A nanobody against a Thermocladium PUA domain-containing protein

A threonine sat in a surface loop of the target, a PUA domain-containing protein from Thermocladium, with two acidic residues before it and a glycine after it. Neighbouring helices, strands and loops completed the site considered here.

Target sequence: MKTRDPYLIRRALSIIGYEYGHKVVERLSGGDLMVEYNVALNRIRQLYYNGELAFTIRASDGYLLPTILGAEFIDSHAIVKSDAVPFIMKGRNVPKSMVIKIVNARAGMDIAVRDETGSLVAVGRLLISPDELKGIGRGFIIRIRQHRGNRELVDAGN

Starting nanobody sequence: QVQLVESGGGLVQAGGTLKLSCAASGSISRFDAMAWYRQAPGKQRELVASITRTGLTDYADSVKGRFTISKDNAENTLYLRMNSLKPEDTAVYYCKATGWPGVSGKHYWGQGTQVTVSS

Here is the predicted structure of the unmutated complex.
């Protein structure tokens, strides 16, 4: 059930704050928050920001992972080359050569993926530590979980 | 269409301060990001600072600690406060805005404002 119960909202924000820090919680607190709560299991399943899904539970550990909307609030991000953006928006994972820098993140985190101007492109899991970005190596370093697509972008007309 | 107009540039002595403004003809609250770029003669345009819709900021290493980006959604204006200016900060400064979900083709640039820092 969706609810504005302040206790349940504080629980959700505490989970998010544990992973992403207090600044994310402060930014989220500026909006109209609701949680989806499973009464039978006593579990926070989702956080809504201004009526849109921002975070959803990962079943394996109960962490709240950002959607594209949620990724707007987290400090943890990668900056990618503009040339990578069309491929990411088709669901391709991000190779090491296309990442310019990684900010406030560690391996295993779900992070925002932004282009060179700061525009949000995707959210995904960082697979290497930031220190390894400069090393010799090949392969993908961010596994994309959600991305913006051309159809989602084009129809926005205003 | 959104139009962006920069102001606040000029000539200033090294160590001085300037505040640049970028007035938008429409609401800035809908942009995914806004940024300041600069271009010195003979050099490529480079990112100076950026700010996202939710207030996350990023800075070029060369300006960290000296420059502050901010915006005022009510006034539809982006700012860059530049402290401790150096001759190497001399450039034309450009305001940029990018839209979401229209990222794939909705980029807006201002005309630029000249900043000259004398030694």
């Amino acid at each position: 059930m969706k609810t504005r119960d302040p206790y349940l909202i504080r629980r959700a924000l505490s989970i998010i704050g544990y992973e992403y820090g207090h600044k994310v919680v402060e930014r989220l607190s500026g909006g109209d928050l609701m949680v989806e709560y499973n009464v039978a299991l006593n579990r926070i399943r989702q956080l809504y920001y201004n009526g849109e899904l921002a975070f959803t539970i990962r079943a394996s550990d109960g962490y709240l992972l950002p959607t594209i909307l949620g990724a707007e609030f987290i400090d943890s991000h990668a900056i990618v080359k503009s040339d990578a953006v069309p491929f990411i928006m088709k669901g391709r994972n991000v190779p090491k050569s296309m990442v310019i820098k990684i900010v406030n993140a560690r391996a295993g985190m779900d992070i925002a993926v932004r282009d060179e101007t700061g525009s949000l492109v995707a959210v995904g899991r960082l697979l290497i530590s930031p220190d390894e970005l400069k090393g010799i190596g090949r392969g993908f370093i961010i596994r994309i979980r959600q991305h913006r697509g051309n159809r989602e972008l084009v129809d926005a007309g205003n | 269409q959104v139009q962006l107009v920069e102001s606040g540039g000029g000539l200033v002595q090294a160590g001085g301060t300037l505040k640049l403004s970028c007035a938008a003809s429409g609401s800035i609250s809908r942009f995914d990001a806004m940024a300041w770029y600069r271009q010195a003669p003979g050099k490529q345009r480079e990112l100076v600072a950026s700010i996202t819709r939710t207030g996350l900021t990023d800075y070029a290493d060369s300006v960290k600690g000296r420059f502050t980006i901010s915006k005022d959604n009510a006034e539809n204006t982006l700012y860059l406060r530049m402290n401790s200016l150096k001759p190497e900060d001399t450039a034309v400064y450009y305001c940029k805005a990018t839209g979401w979900p229209g990222v794939s083709g909705k980029h807006y640039w201002g005309q630029g404002t000249q900043v000259t820092v004398s030694s």

All structures and changes in binding were computed, not measured. Each candidate was made from the template, meaning the best design so far. Residues were numbered sequentially along each chain, not by an antibody convention.

1. With D32N in CDR1 and T54L in CDR2 introduced, the predicted affinity of the binder for the target fell. One edit removed a negative charge, and the other replaced a small polar side chain with a larger hydrophobic one. Neither the starting design nor this candidate could be placed reliably on the target, so no contact explained the loss.

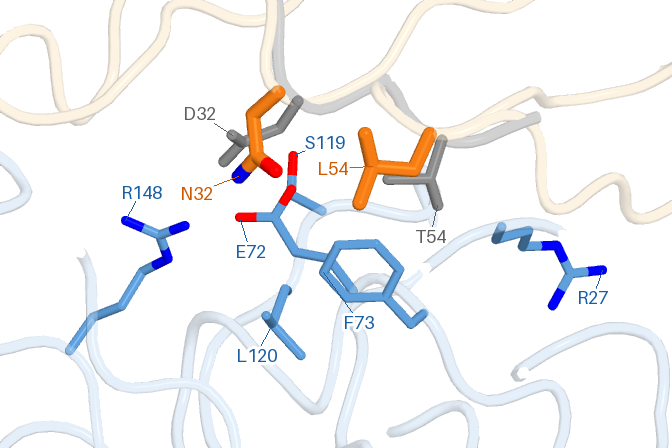
Edits D32N and T54L, with old side chains in gray, new ones in orange, and target Arg27, Glu72, Phe73, Ser119 and Arg148 in blue. Each close-up shows one of several predicted models, with close polar atoms joined by dashes; the text goes by what most predictions agree on, which may be fewer bonds.

2. A33H appeared, in the model, to impair binding to the target. It put an imidazole ring on a small CDR1 side chain. The added bulk may have been unwelcome, but the binding geometry remained too uncertain to show this.

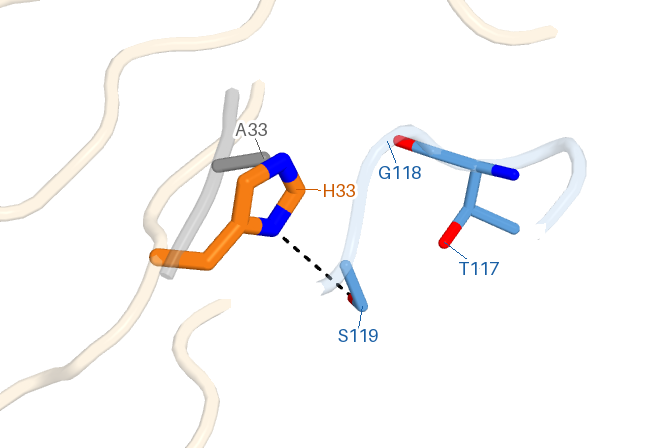
Edit A33H with target Thr117, Gly118 and Ser119.

3. Variant D58N was predicted to behave as a binder equivalent to the template. Exchanging a carboxylate for an amide kept the shape of this CDR2 residue and removed its charge. The complex was still poorly defined, and the edit was not kept.

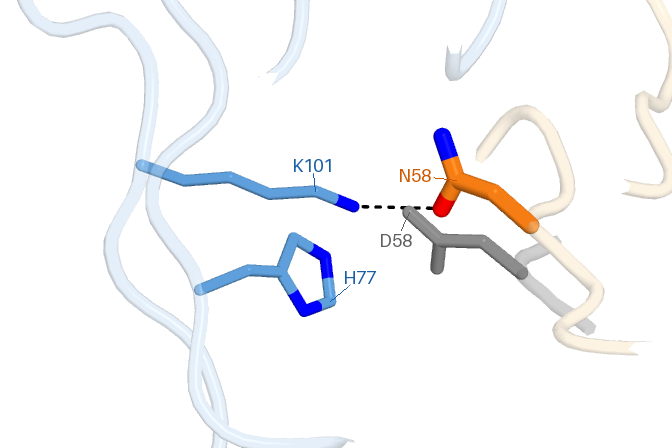
Edit D58N with target His77 and Lys101.

4. Introducing D58E and T98R led to looser predicted binding. The CDR2 acid grew by a methylene group, while CDR3 received a long, positively charged side chain. Without a dependable model of the complex, neither edit could be singled out.

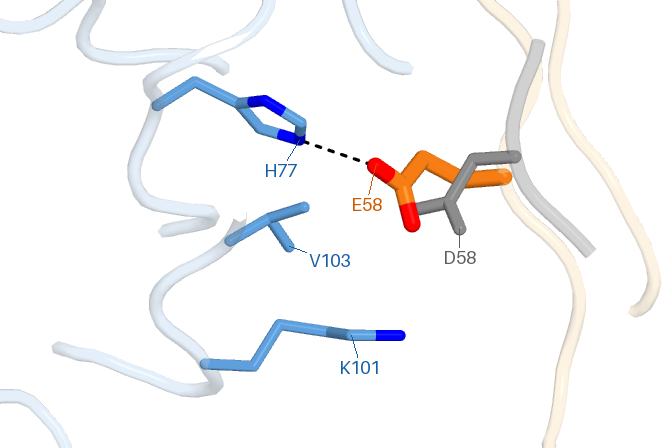
Edit D58E with target His77, Lys101 and Val103.

5. Once S104F was made, the binder was expected to grip the target about as tightly as the template did. An aromatic ring in CDR3 offered more hydrophobic surface than serine, but the nanobody still found no definite orientation. Ser104 was retained.

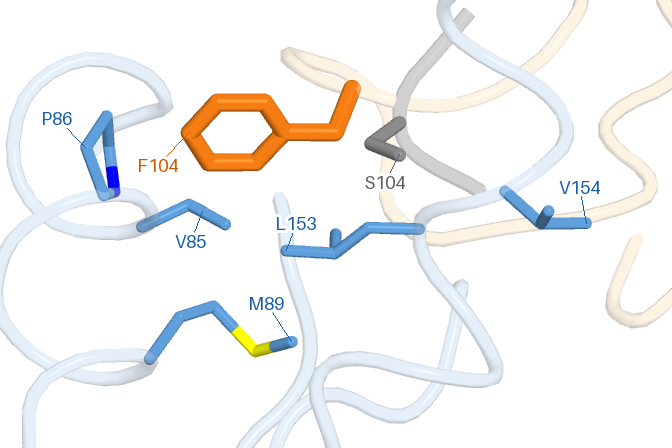
Edit S104F with target Val85, Pro86, Met89, Leu153 and Val154.

6. The candidate carrying R30N, R53G and T98N showed reduced binding in the prediction. It removed a positive charge from each of CDR1 and CDR2 and placed an amide in CDR3. Its position on the target was unresolved, as was the cause of the decline.

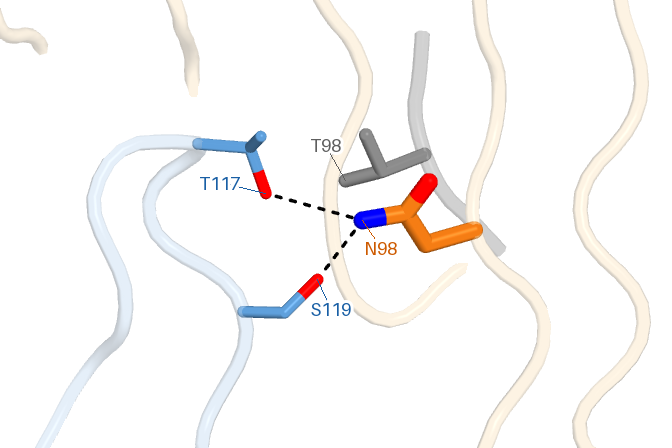
Edit T98N with target Thr117 and Ser119.

7. With L56N and G102A introduced, the computed affinity fell. A hydrophobic CDR2 residue became polar, and CDR3 lost some backbone freedom. No trustworthy contacts were available to separate these effects, and the starting design remained the template.

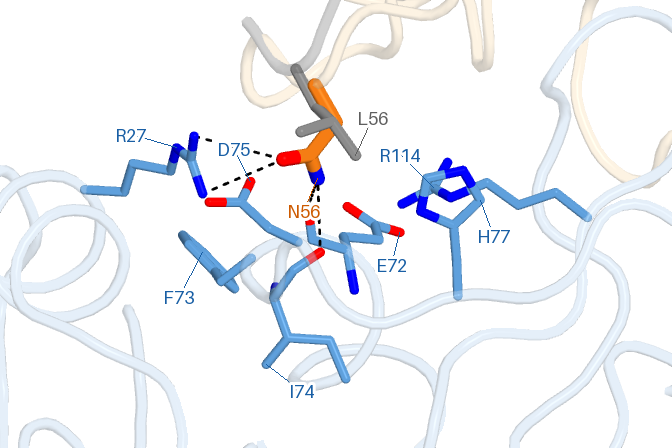
Edit L56N with target Arg27, Phe73, Ile74, His77 and Arg114.

8. L56I appeared to improve predicted binding greatly. For the first time the nanobody took up a well-defined position, with Ile56 of CDR2 resting against target Arg27, Phe73 and Ile74. Leucine and isoleucine are equal in size and similarly hydrophobic, so the gain probably came from shape. Branching nearer the backbone may have suited this patch of aromatic ring and aliphatic chains, or steadied the loop. This candidate became the template.

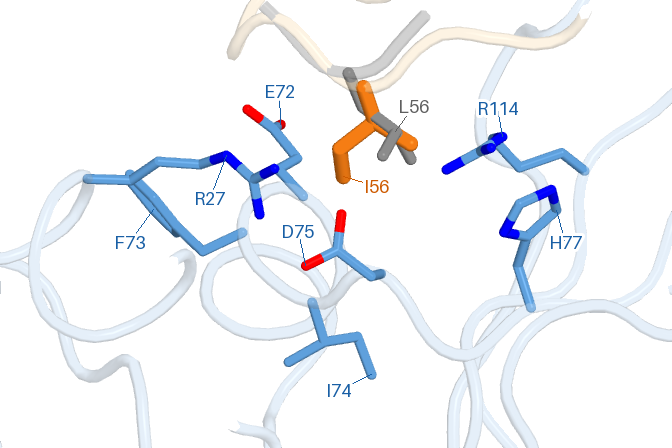
Edit L56I with target Arg27, Phe73, Ile74, His77 and Arg114.

9. The variant with T54L and V103G behaved as an improved binder in the model. Binder Thr54 had hydrogen-bonded to the backbone of target Glu72; leucine gave up that bond but still lay against Glu72 and Phe73. In CDR3, glycine lost the contact that valine had made with target Asp115. The nanobody shifted, bringing its Ala33 against target Thr117, its Tyr37 into a hydrogen bond with that threonine, and its Asp58 against target His77, while its Trp100 left target Glu152. Since the edited residues only lost interactions, the benefit plausibly came from this reseating. Both edits were carried forward, although T54L had earlier been part of a losing pair.

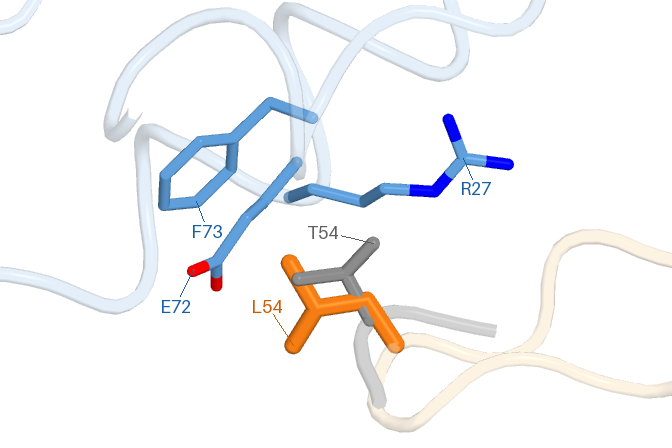
Edit T54L with target Arg27, Glu72 and Phe73.

10. Introducing A33G, T52S and G99R gave much tighter predicted binding. Binder Ala33 had leaned on target Thr117 and Gly118, and binder Thr52 on target Arg114; their smaller replacements only grazed this region. Position 99 in CDR3 had no lasting contact before or after. Nearby, binder Met34 gained a hydrogen bond from backbone to backbone with target Thr117, and binder Ala35 settled against the same residue. Binder Tyr37 moved its hydrogen bond from Thr117 to target Glu116, binder Lys96 lost its own to Thr117, and binder Asp58 eased away from target Lys101. Trimming side chains may have let the main chains meet, though no edit was tested alone. All three entered the template.

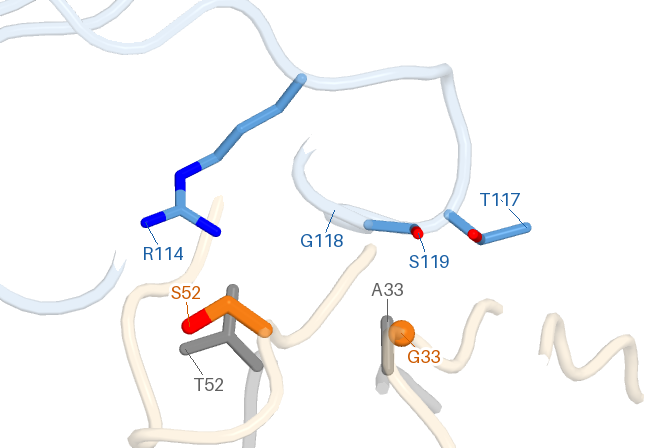
Edits A33G and T52S with target Arg114, Thr117, Gly118 and Ser119.

11. Once K96P, T98Y and G102Y were made in CDR3, the binder was predicted to grip far more loosely than the template. Proline abandoned the lysine's contact with target Thr117. Binder Thr98 had hydrogen-bonded to Thr117 and touched target Ser119, whereas tyrosine bonded to target Asp115 instead. Position 102 remained marginal. The nanobody moved, making some new contacts with the threonine loop but separating its Asp58 from target His77 and its Trp100 from target Met89 and Ser119. A rigid proline and bulky rings probably disturbed a close fit, and the edits were discarded.

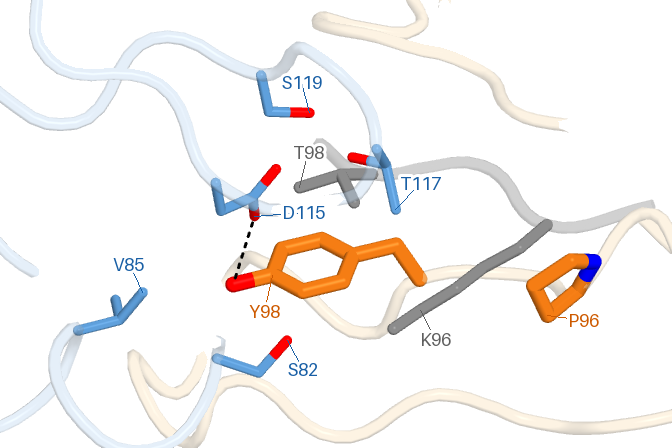
Edits T98Y and K96P with target Ser82, Val85, Asp115, Thr117 and Ser119.

12. The candidate with T98V, P101R and G103S showed essentially unchanged binding in the model. Valine, which resembles threonine in shape, stayed against target Thr117 but lost the hydrogen bond and the contact with target Ser119. Binder positions 101 and 103 still only skimmed the surface, and binder Trp100 reached target Val121. The hydroxyl at position 98 therefore seemed dispensable, unless the other changes compensated. The template was kept.

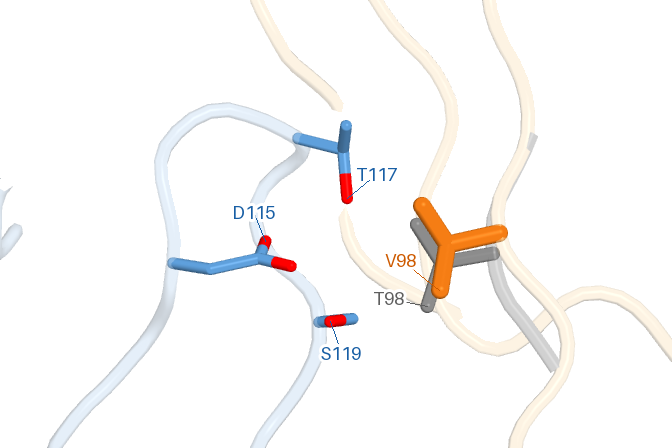
Edit T98V with target Asp115, Thr117 and Ser119.

13. With D58I and K96R introduced, the predicted affinity fell sharply. Binder Asp58 had made a hydrogen bond to target His77 and a salt bridge to target Lys101. Isoleucine preserved the packing against target His77 and Ile79 but could supply neither polar interaction. Lys101 paired with binder Asp61 instead, and also lay near the like charge of binder Lys64. Because Arg96 touched target Thr117 much as lysine had, losing the aspartate was the likelier cause. The neutral result of D58N was no contradiction, since it preceded any settled interface.

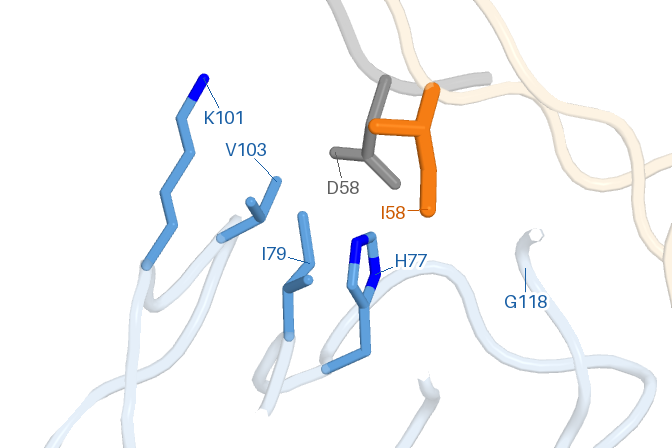
Edit D58I with target His77, Ile79, Lys101 and Val103.

14. K96Q, P101N and G103T together appeared to impair modelled binding. In CDR3, Gln96 still met target Thr117, Asn101 made no persistent contact, and Thr103 pressed against target Met89 and Gly149, which glycine had only brushed. However, binder Tyr37 lost its hydrogen bond to target Glu116. That loss, or the removal of a positive charge near an acidic loop, may have outweighed the added packing.

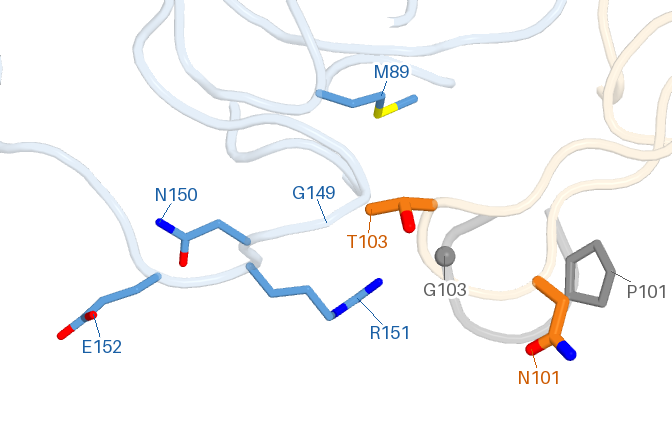
Edits G103T and P101N with target Met89, Gly149, Asn150, Arg151 and Glu152.

15. The variant with D32N, S52V and Y59L behaved as a severely compromised binder in the prediction, and it no longer had a definite place on the target. In the template, binder Asp32 formed a salt bridge with target Arg148, despite lying near the like charge of target Glu72. Binder Ser52 sat lightly beside target Arg114 and Gly118, and binder Tyr59 bonded through its backbone to target Lys101. Removing the charge at 32 or restoring bulk at 52 could each have contributed, but the three edits could not be separated.

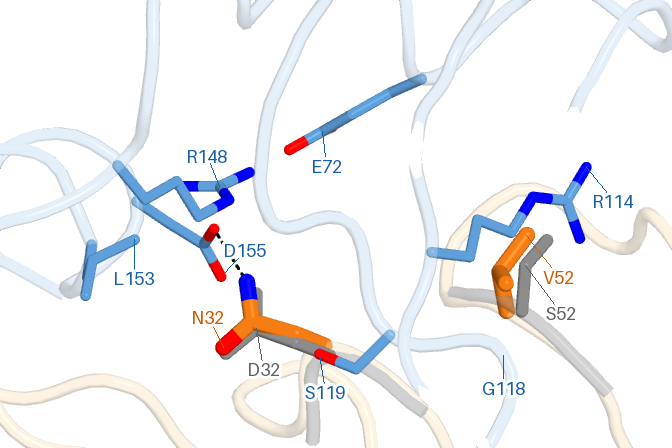
Edits D32N and S52V with target Glu72, Arg114, Gly118, Ser119 and Arg148.

16. Introducing M34H left predicted binding steady. The hydrogen bond from this CDR1 position to target Thr117 survived, although binder Asp32 slipped off target Ser119. A bond between main chains needs no particular side chain, which probably explained the tolerance. Methionine was retained.

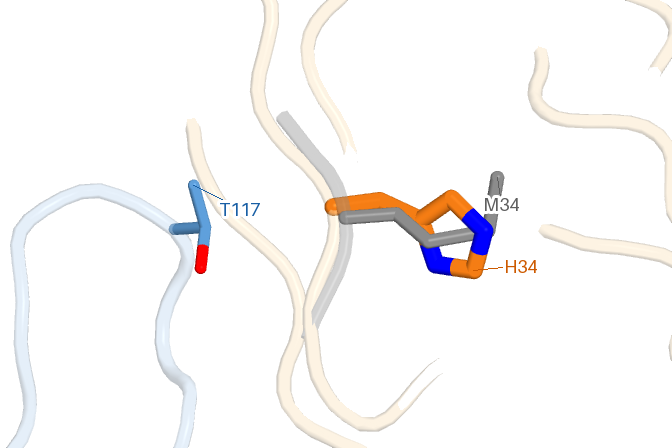
Edit M34H with target Thr117.

17. Once W100F was made in CDR3, the binder was expected to hold the target about as tightly as the template did. Tryptophan had covered target Val85, Met89 and Arg148 and hydrogen-bonded to target Ser119. Phenylalanine lost that bond and the Val85 contact, but kept Met89 and lay along target Arg148 to Glu152, while binder Pro101 met target Val121. The new packing apparently balanced the losses, and the edit was not adopted.

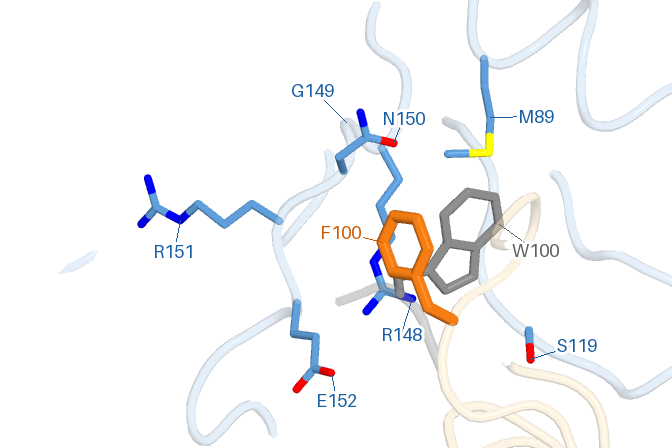
Edit W100F with target Met89, Ser119 and Arg148 through Glu152.

The best design overall was candidate 10, which carried A33G, T52S, T54L, L56I, G99R and V103G. Its interface was modelled with confidence, and it was predicted to bind far better than the starting nanobody.

Final sequence: QVQLVESGGGLVQAGGTLKLSCAASGSISRFDGMAWYRQAPGKQRELVASISRLGITDYADSVKGRFTISKDNAENTLYLRMNSLKPEDTAVYYCKATRWPGGSGKHYWGQGTQVTVSS

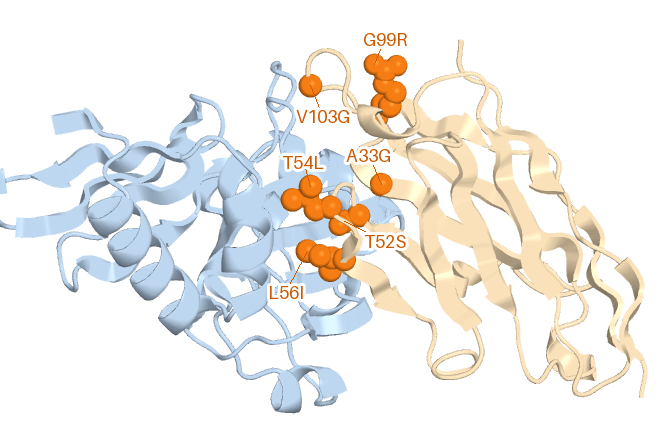
The whole final complex, with the target in pale blue, the binder in pale orange, and side chains that differ from the start as orange spheres.

The predictions favored a binder that fitted closely around target Thr117, using the backbone of binder residue 34 together with Ala35, Ser50, Lys96 and Thr98. Framework Tyr37 and Leu47 engaged the adjacent target Glu116. Small residues at binder positions 33, 52 and 103 accompanied the gains, though always alongside other edits, and a compact branched side chain appeared to suit position 98.

Around this centre, the models favored isoleucine at binder position 56, the only gain traced to a single edit, with Leu54 beside it on the target's Arg27 and Phe73 patch. Complementary charges paired binder Asp32, Arg53 and Asp58 with target Arg148, Glu72 and Lys101, respectively. Either tryptophan or phenylalanine served at binder position 100, against target Met89 and Arg148. The predictions most strongly disfavored combinations that removed the aspartate at 32 or 58, enlarged residue 52, or put proline and bulky rings where CDR3 met the threonine loop.